# A minibinder against a bacterial PIN domain protein

The surface this binder covered was a stretch of short helices and strands on a bacterial PIN domain-containing protein, where hydrophobic side chains lay among polar and charged ones. The 93-residue minibinder laid its first helix across it, with a loop and two strands alongside. Nothing here was made or assayed, so every structure and binding effect is a computational prediction.

Target sequence: MKQLRIYIDTSVIGGCLDDEFSLESNQLMEAIKQEKFILLMSDIIVSELINAPQAVKDILLSIPQRVIEVVKITPEVLQLRDAYINEGVVTSKSINDATHVAAATIARADAIISWNFKHIVRLDKMKGYNQINLLNGYGILTIISPLEVTIDEANDN

Starting binder: MTEEEKIEKAFQALRKLHIVLQLKNADVMRAPMADNSGKDLSYETTEGDFKLVIFKDAKKNQLITSGFYKGKKVLETIFDKNFNILSASEFRQ

A model of the two together, with the target as the first chain:
């Protein structure tokens, strides 16, 4: 069976150094390093990590390149992002969050995974994003936190 | 593999280098958009056949990162002053 293609935002990477999220974030990042998933990321990662501590950047830089798929920020992605904002799912203050969701949708990620409970992993937002996705001819995007990710271990069956 | 699939696979490698070199040079990217004279600033770095150019357009208040492979421009990302992406482009010739 082919690896699931998961899109993460920077909250998952930063969560590795945050006591509240560190267990789940580190388990997920370790599974990615072990090539259990294909990691989708976009150029937005540069925008969000430019001011981050070096330790956060080093986590991303440690991931084997062969499991990384880069998602382009095409005009199509920007148009879907703008549709989310124009329909009021999020405001323009959340333009990067909307861009993450749009990029993941158009790349046909198996899921977007985030700790952003305010603007991404929130029931009303998830309904809004997917309403707009369907209206624009895209599929439903699975939107979850790292808590919902199942990681199979060889010893756990 | 079709010619389009070969090109996409090559661009996946180039996009990864572009991202990695930008993150490795985050200090340069964060530096002020212009010197005291208000002139454009430019910095470049190379990894093998790939060259990253970090250019700061003082008049537009924009940061432009360009990737060159074997001397040909292949990638460009334009950021506003707050590091939001304004555009991201590929040049497939």
């Amino acid at each position: 069976m082919k690896q699931l293609r998961i899109y993460i935002d920077t909250s998952v990477i930063g969560g590795c150094l945050d006591d509240e999220f560190s267990l789940e974030s580190n388990q997920l990042m370790e599974a990615i390093k072990q090539e259990k998933f294909i990691l989708l990321m976009s150029d937005i990662i540069v925008s969000e990590l430019i001011n981050a501590p070096q330790a956060v950047k080093d986590i991303l830089l440690s991931i084997p390149q062969r499991v990384i798929e880069v998602v382009k920020i095409t005009p199509e992605v920007l148009q879907l992002r703008d549709a989310y904002i124009n329909e009021g799912v999020v405001t323009s203050k959340s333009i990067n969050d909307a861009t993450h969701v749009a990029a993941a949708t158009i790349a046909r990620a198996d899921a977007i995974i985030s700790w952003n409970f305010k603007h991404i992993v929130r029931l009303d937002k998830m309904k809004g994003y997917n309403q707009i996705n369907l209206l624009n001819g895209y599929g439903i995007l699975t939107i979850i936190s790292p808590l919902e990710v199942t990681i199979d271990e060889a010893n756990d069956n | 593999m079709t010619e389009e699939e070969k090109i996409e696979k090559a661009f996946q490698a180039l996009r990864k280098l572009h991202i990695v070199l930008q993150l490795k040079n985050a200090d340069v990217m964060r530096a002020p958009m212009a010197d005291n004279s208000g002139k454009d600033l430019s910095y470049e770095t190379t990894e093998g056949d790939f060259k990253l150019v970090i250019f700061k357009d003082a008049k537009k208040n924009q940061l432009i990162t360009s990737g060159f492979y074997k001397g040909k421009k292949v990638l460009e990302t334009i950021f506003d002053k707050n590091f939001n992406i304004l555009s991201a482009s590929e040049f497939r010739q």

At the outset, the binder's Ile19 sat against the target's Met41, Val46 and Val70, while its Met29, Arg30 and Phe83 gathered around the target's Ile50. Each design altered the working design, meaning the best binder so far, and was compared with it.

## Helix 1 and the target's Gln65 and Ile68

Design 1 changed lysine 16 to glutamate, alanine 26 to proline, methionine 29 to glutamate and asparagine 84 to tyrosine. Predicted affinity was far lower. No reliable bound arrangement emerged, so the new contacts were unknown. Proline may have disrupted helix 1, and the glutamates replaced residues that had touched the target's Ile68 and Ile50, where charge could be costly.

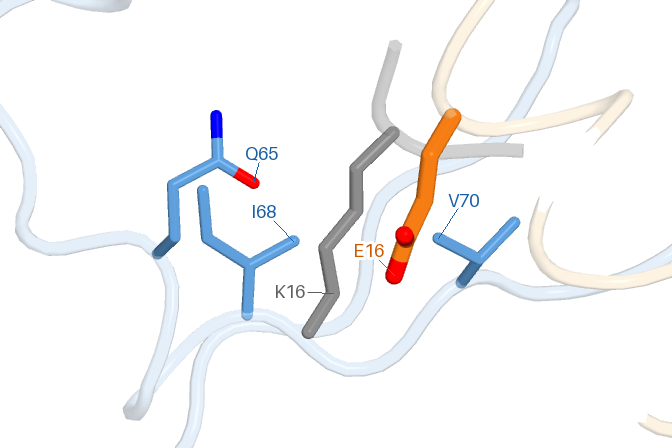
Lysine 16 to glutamate, with the old side chain in gray, the new one in orange, and target Gln65, Ile68 and Val70 in blue. In every panel, a dashed line is a polar contact in that particular model; the text goes by what most predictions agree on, which may be fewer bonds.

Design 2 changed only lysine 16 to tyrosine, which was predicted to be helpful. Lysine had rested against the target's Gln65 and Ile68 and hydrogen-bonded to their backbone. Tyrosine kept the packing without those bonds, and the salt bridge from binder Glu90 to target Lys72 also disappeared. A broad, uncharged ring probably covered this patch better than a flexible, charged chain. This became the working design.

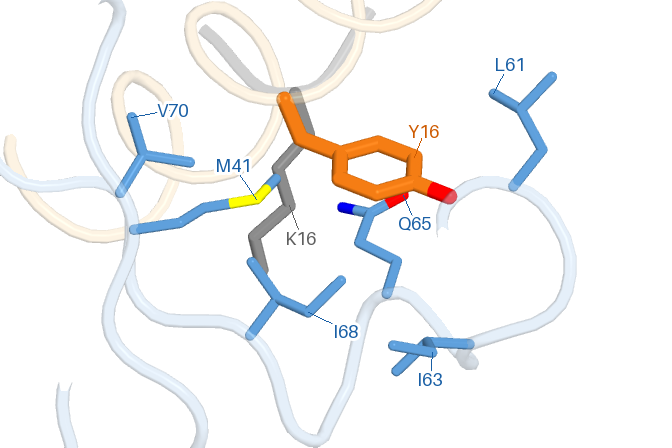
Lysine 16 to tyrosine, beside target Leu61, Gln65, Ile68 and Val70.

Design 3 took alanine 13 to tyrosine, histidine 18 to tyrosine and proline 32 to phenylalanine. The set was predicted to be harmless, with no clear gain. Tyr13 leaned on the target's Gln65, which alanine had only grazed, and the salt bridge to target Lys72 returned. The other two helix positions stayed clear of the target. Added contact did not ensure improvement, and the set was dropped.

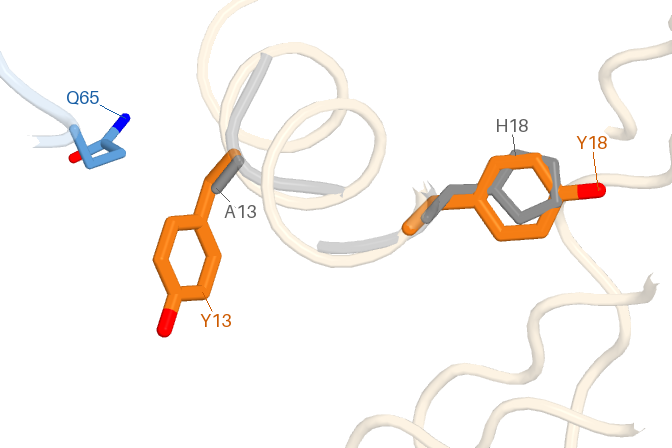
Alanine 13 to tyrosine and histidine 18 to tyrosine, with target Gln65.

Design 4 combined tyrosine 16 to tryptophan, isoleucine 19 to histidine, methionine 29 to aspartate and isoleucine 85 to lysine. It was expected to reduce affinity sharply, and the model found no dependable complex. Three hydrophobic interface residues had become polar or charged, including Ile19 against the target's Met41, Val46 and Val70. Lost hydrophobic packing was a plausible cause.

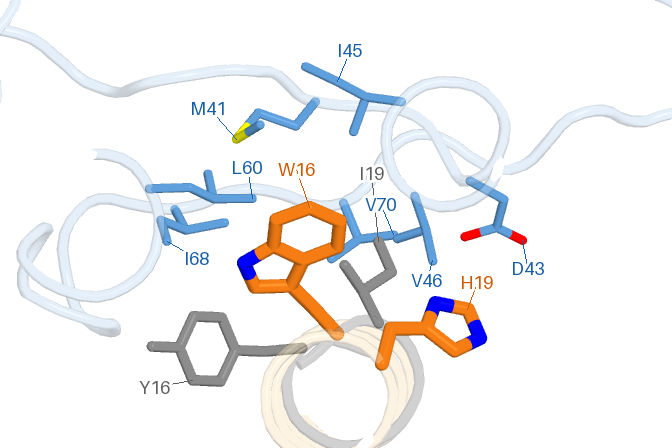
Tyrosine 16 to tryptophan and isoleucine 19 to histidine, near target Met41, Val46, Ile68 and Val70.

Design 5 changed glutamine 12 to threonine, tyrosine 16 to leucine, asparagine 84 to histidine and isoleucine 85 to tyrosine. Predicted affinity was lower. The shorter Thr12 lost glutamine's hydrogen bond to the backbone of target Val70. Leu16 added a contact with that valine, and Tyr85 reached target Ile73 and bonded through its backbone to target Ser47. These gains may not have repaid the lost bond and the missing ring at 16.

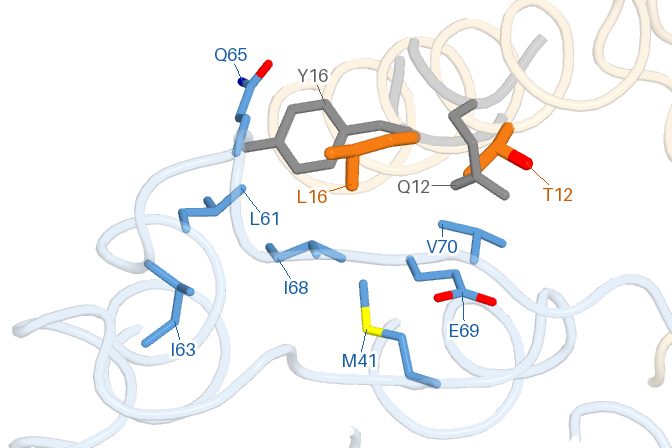
Tyrosine 16 to leucine and glutamine 12 to threonine, near target Gln65, Ile68, Glu69 and Val70.

## The binder's strands and loop, and the target's Asp43 and Ile50

Design 6 took alanine 13 to tyrosine, glutamate 76 to glutamine, phenylalanine 79 to tyrosine and alanine 88 to isoleucine. Together they were expected to enhance affinity. On the fifth strand, Ile88 kept alanine's contact with the target's Ile73 and extended to its Asp43, perhaps filling a gap. Tyr13 met target Gln65, Tyr79 stayed on target Val46, and Gln76 had no lasting partner. No substitution could take sole credit, and all four entered the working design.

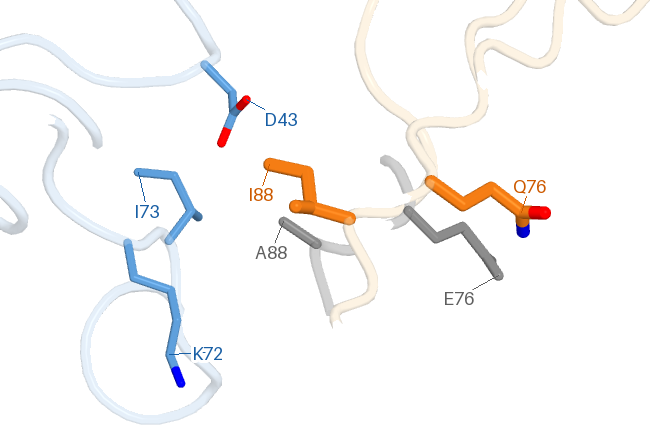
Alanine 88 to isoleucine and glutamate 76 to glutamine, with target Asp43, Lys72 and Ile73.

Design 7 changed four loop residues: phenylalanine 83 to methionine, asparagine 84 to aspartate, isoleucine 85 to alanine and arginine 92 to histidine. The combination was predicted to be harmful. Met83 preserved the backbone bond to target Ser47 and the contact with target Ile50, but Ala85 no longer reached target Asp43. Thinner loop packing may have outweighed the removal of Arg92's positive charge from beside target Lys72.

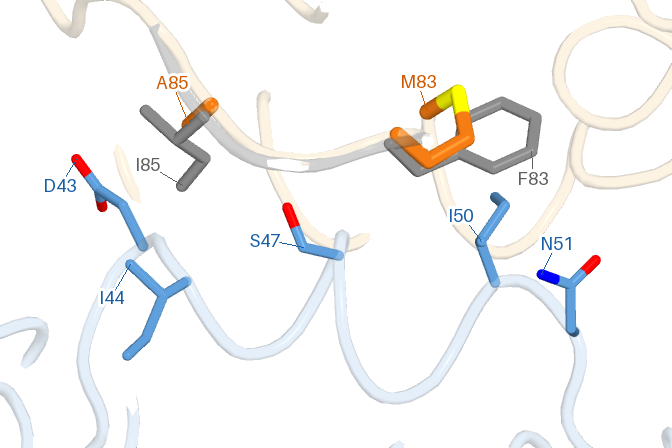
Phenylalanine 83 to methionine and isoleucine 85 to alanine, near target Asp43, Ser47 and Ile50.

Design 8 changed only methionine 29 to isoleucine, and predicted affinity was lower. Both side chains touched the target's Ile50, so the local contacts did not explain the result; farther away, binder Arg15 left target Lys72. Methionine's long, unbranched chain may fit better here, and it generally suits a helix better than isoleucine does. Hydrophobicity alone was not enough.

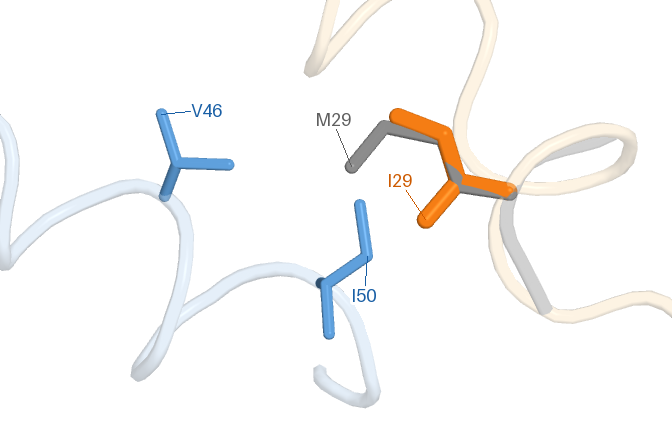
Methionine 29 to isoleucine, beside target Val46 and Ile50.

## The middle of helix 1 and the target's Val46

Design 9 combined tyrosine 13 to lysine, histidine 18 to tyrosine, isoleucine 19 to alanine and tyrosine 43 to phenylalanine. It was expected to reduce affinity. Ile19 had nestled among the target's Met41, Asp43, Val46 and Val70, whereas alanine scarcely reached the surface, probably leaving a hollow. Lys13 only brushed target Gln65, and binder Tyr79, Ile85 and Ile88 each lost a contact.

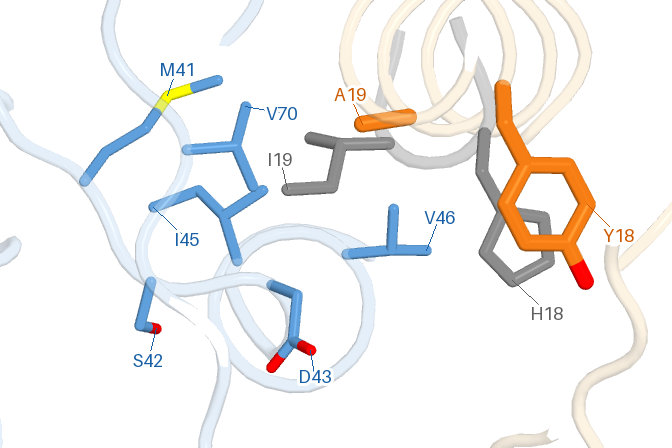
Isoleucine 19 to alanine and histidine 18 to tyrosine, with target Met41, Asp43, Val46 and Val70.

Design 10 changed isoleucine 19 to glutamate, asparagine 84 to threonine and isoleucine 88 to tryptophan. The trio was predicted to be very harmful. Glu19 lost isoleucine's contact with target Val70 and put a negative charge in a largely hydrophobic site beside target Asp43, a likely penalty. Trp88 hydrogen-bonded to that aspartate, but its bulk may have contributed to a shift in the binder's placement.

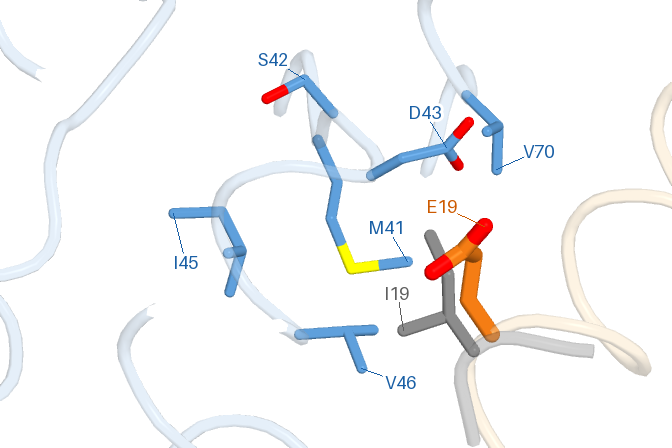
Isoleucine 19 to glutamate, among target Met41, Asp43, Val46 and Val70.

## The margins of the interface and the length of helix 1

Design 11 took leucine 14 to alanine, proline 32 to phenylalanine and glutamine 62 to glutamate. Predicted affinity was higher. None of these positions held a lasting contact before or after, so direct packing offered no explanation. Binder Arg92 no longer lay near target Lys72, which may have eased repulsion, and the binder's own fold may have benefited. All three were carried into the working design.

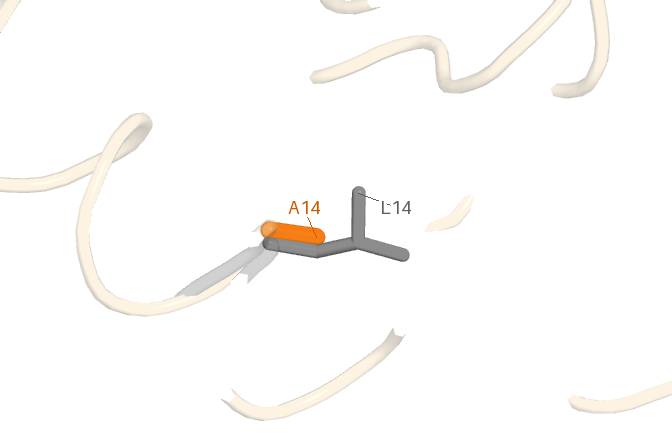
Leucine 14 to alanine, with no target residue near enough to draw.

Design 12 changed tyrosine 13 to leucine, tyrosine 16 to phenylalanine, phenylalanine 83 to leucine and isoleucine 85 to valine. These were expected to reduce affinity greatly. The two helix positions kept their partners, but Leu83 lost the backbone bond to target Ser47, and Val85 fell short of target Asp43. The smaller side chains may have unseated the loop, although the lost hydroxyl at 16 could also have mattered.

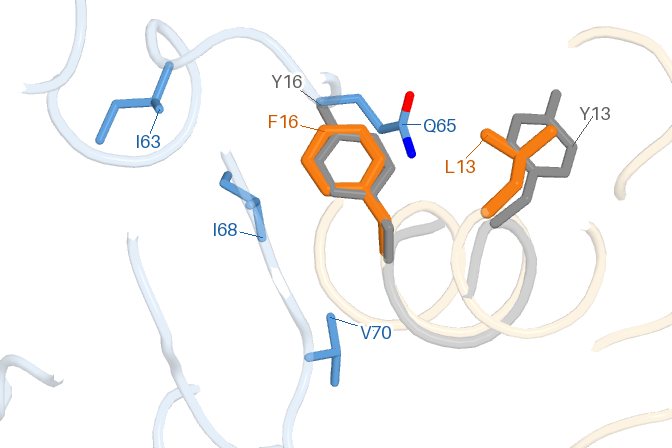
Tyrosine 16 to phenylalanine and tyrosine 13 to leucine, near target Gln65, Ile68 and Val70.

Design 13 combined histidine 18 to asparagine, alanine 26 to leucine and methionine 29 to glutamine. Predicted affinity was much lower. Alanine had touched target Lys57, and Leu26 reached target Leu49 and Ile50 as well. Polar Gln29, however, gave up methionine's hold on that isoleucine, and binder Tyr79 left target Val46. The loss at 29, or crowding at 26, could have been responsible.

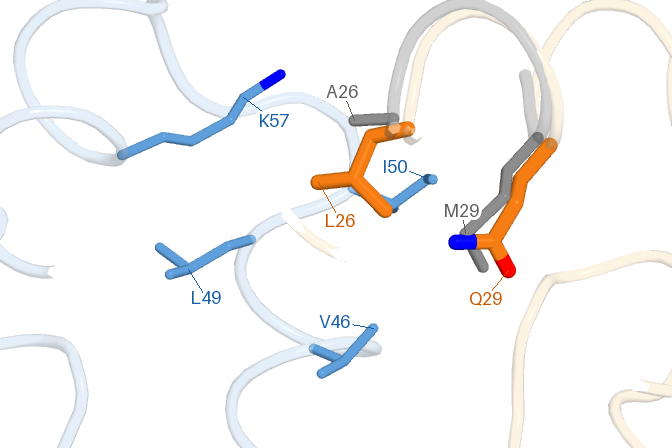
Alanine 26 to leucine and methionine 29 to glutamine, beside target Val46, Leu49, Ile50 and Lys57.

Design 14 changed lysine 6 to aspartate, isoleucine 19 to glutamine, alanine 26 to serine and arginine 30 to lysine. The set was predicted to be harmful. Gln19 hydrogen-bonded to the backbone of target Asp43 but stopped packing against target Met41 and Val46. Ser26 bonded to target Lys57, while Lys30 lost arginine's bond to the backbone of target Ile50. The new polar contacts apparently did not cover the losses.

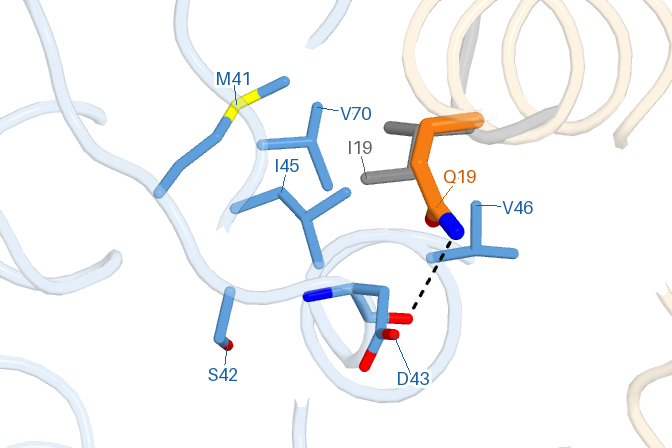
Isoleucine 19 to glutamine, among target Met41, Asp43, Ile45, Val46 and Val70.

## The ends of helix 1 and the target's Val70 and Ile50

Design 15 took glutamine 12 to asparagine, alanine 14 to tyrosine, arginine 15 to histidine and alanine 34 to lysine. Predicted affinity was essentially unchanged. Asn12 retained the bond to the backbone of target Val70, and His15 stayed against that valine while bonding to target Asp43. Binder Ile88 and Glu90 lost packing, so gains and losses may have balanced. The working design stayed as it was.

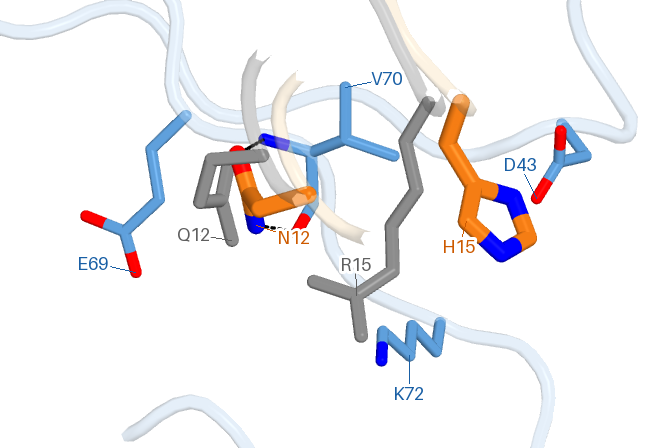
Arginine 15 to histidine and glutamine 12 to asparagine, near target Asp43, Val70 and Lys72.

Design 16 changed tyrosine 16 to tryptophan, histidine 18 to tyrosine, isoleucine 19 to valine and arginine 30 to histidine. It was expected to reduce affinity. Trp16 spread onto the target's Met41, Leu60 and Val70, and His30 added a bond to its Asn51. Val19, though, kept only target Val46 from isoleucine's former partners. The larger ring apparently could not compensate for the smaller neighbor, and may have crowded it.

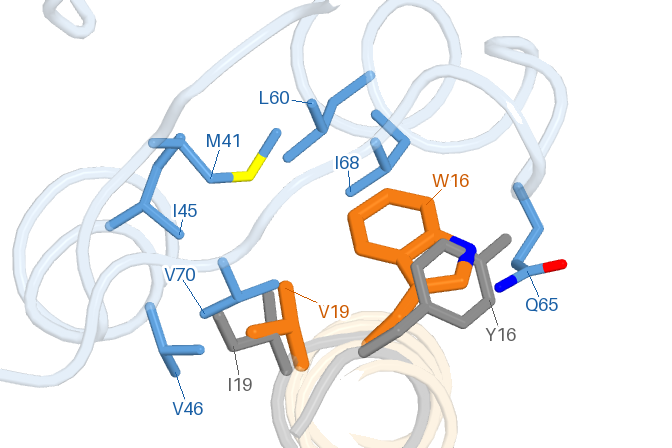
Tyrosine 16 to tryptophan and isoleucine 19 to valine, with target Met41, Val46, Leu60, Ile68 and Val70.

Design 17 changed only arginine 30 to glutamine, which was predicted to be harmless but no improvement. Glutamine kept the bond to the backbone of target Ile50, traded packing for a bond to target Asn51, and removed a positive charge near target Lys57. This suggested that the position needed hydrogen bonding more than charge. Arginine remained in the working design.

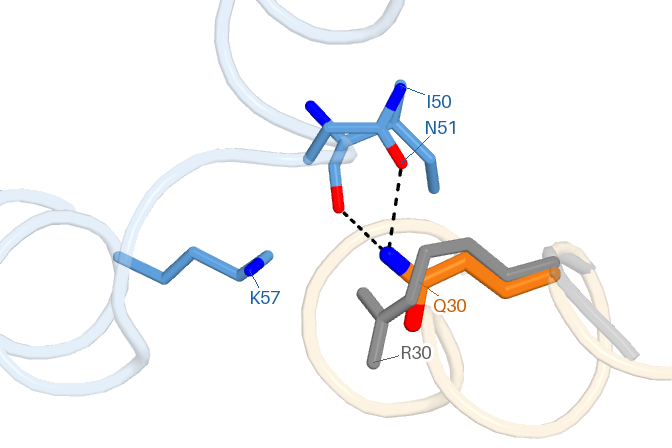
Arginine 30 to glutamine, beside target Ile50, Asn51 and Lys57.

Design 18 combined tyrosine 16 to leucine, isoleucine 19 to threonine, arginine 30 to glycine and asparagine 84 to glutamine. It was predicted to be severely harmful. Leu16 kept tyrosine's partners, but Thr19 only skimmed the hydrophobic patch and Gly30 lost touch with the target. The bonds from binder Gln12 to target Val70 and binder Phe83 to target Ser47 also vanished, suggesting that the whole interface had loosened.

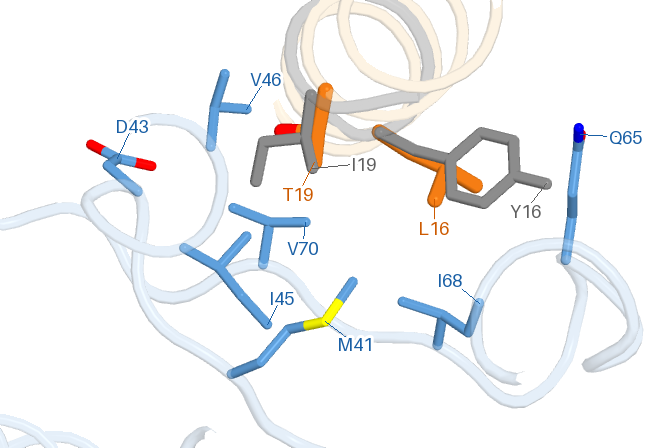
Isoleucine 19 to threonine and tyrosine 16 to leucine, near target Met41, Val46, Gln65, Ile68 and Val70.

## The whole interface

The best binder was design 11, which also carried the substitutions from designs 2 and 6. Its interface was modelled with confidence, and its predicted affinity was far higher than that of the start.

Final binder: MTEEEKIEKAFQYARYLHIVLQLKNADVMRAFMADNSGKDLSYETTEGDFKLVIFKDAKKNELITSGFYKGKKVLQTIYDKNFNILSISEFRQ

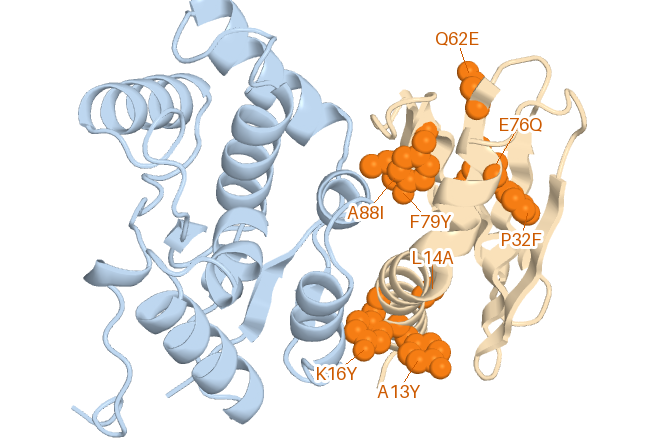
The final complex, with the target in pale blue, the binder in pale orange, and side chains that differ from the start as orange spheres.

The predictions favored a hydrophobic center, with binder Ile19 filling the patch formed by target Met41, Ile45, Val46 and Val70. Every design with a smaller, polar or charged residue there fared worse, though always alongside other substitutions. Single substitutions gave firmer support for tyrosine over lysine at binder position 16, against target Gln65 and Ile68, and for methionine over isoleucine at 29, against target Ile50.

Around that center, the predictions favored binder Phe83, Ile85 and Ile88 covering target Ile50, Asp43 and Ile73, and binder Tyr79 resting on target Val46, a contact that many poorer designs lost. At the ends, they favored side chains able to hydrogen-bond to the target's backbone: glutamine or asparagine at 12, and arginine or glutamine at 30. They argued against acidic residues at 19 or 29, against shrinking the loop's hydrophobic side chains, and against trading central packing for extra contacts elsewhere.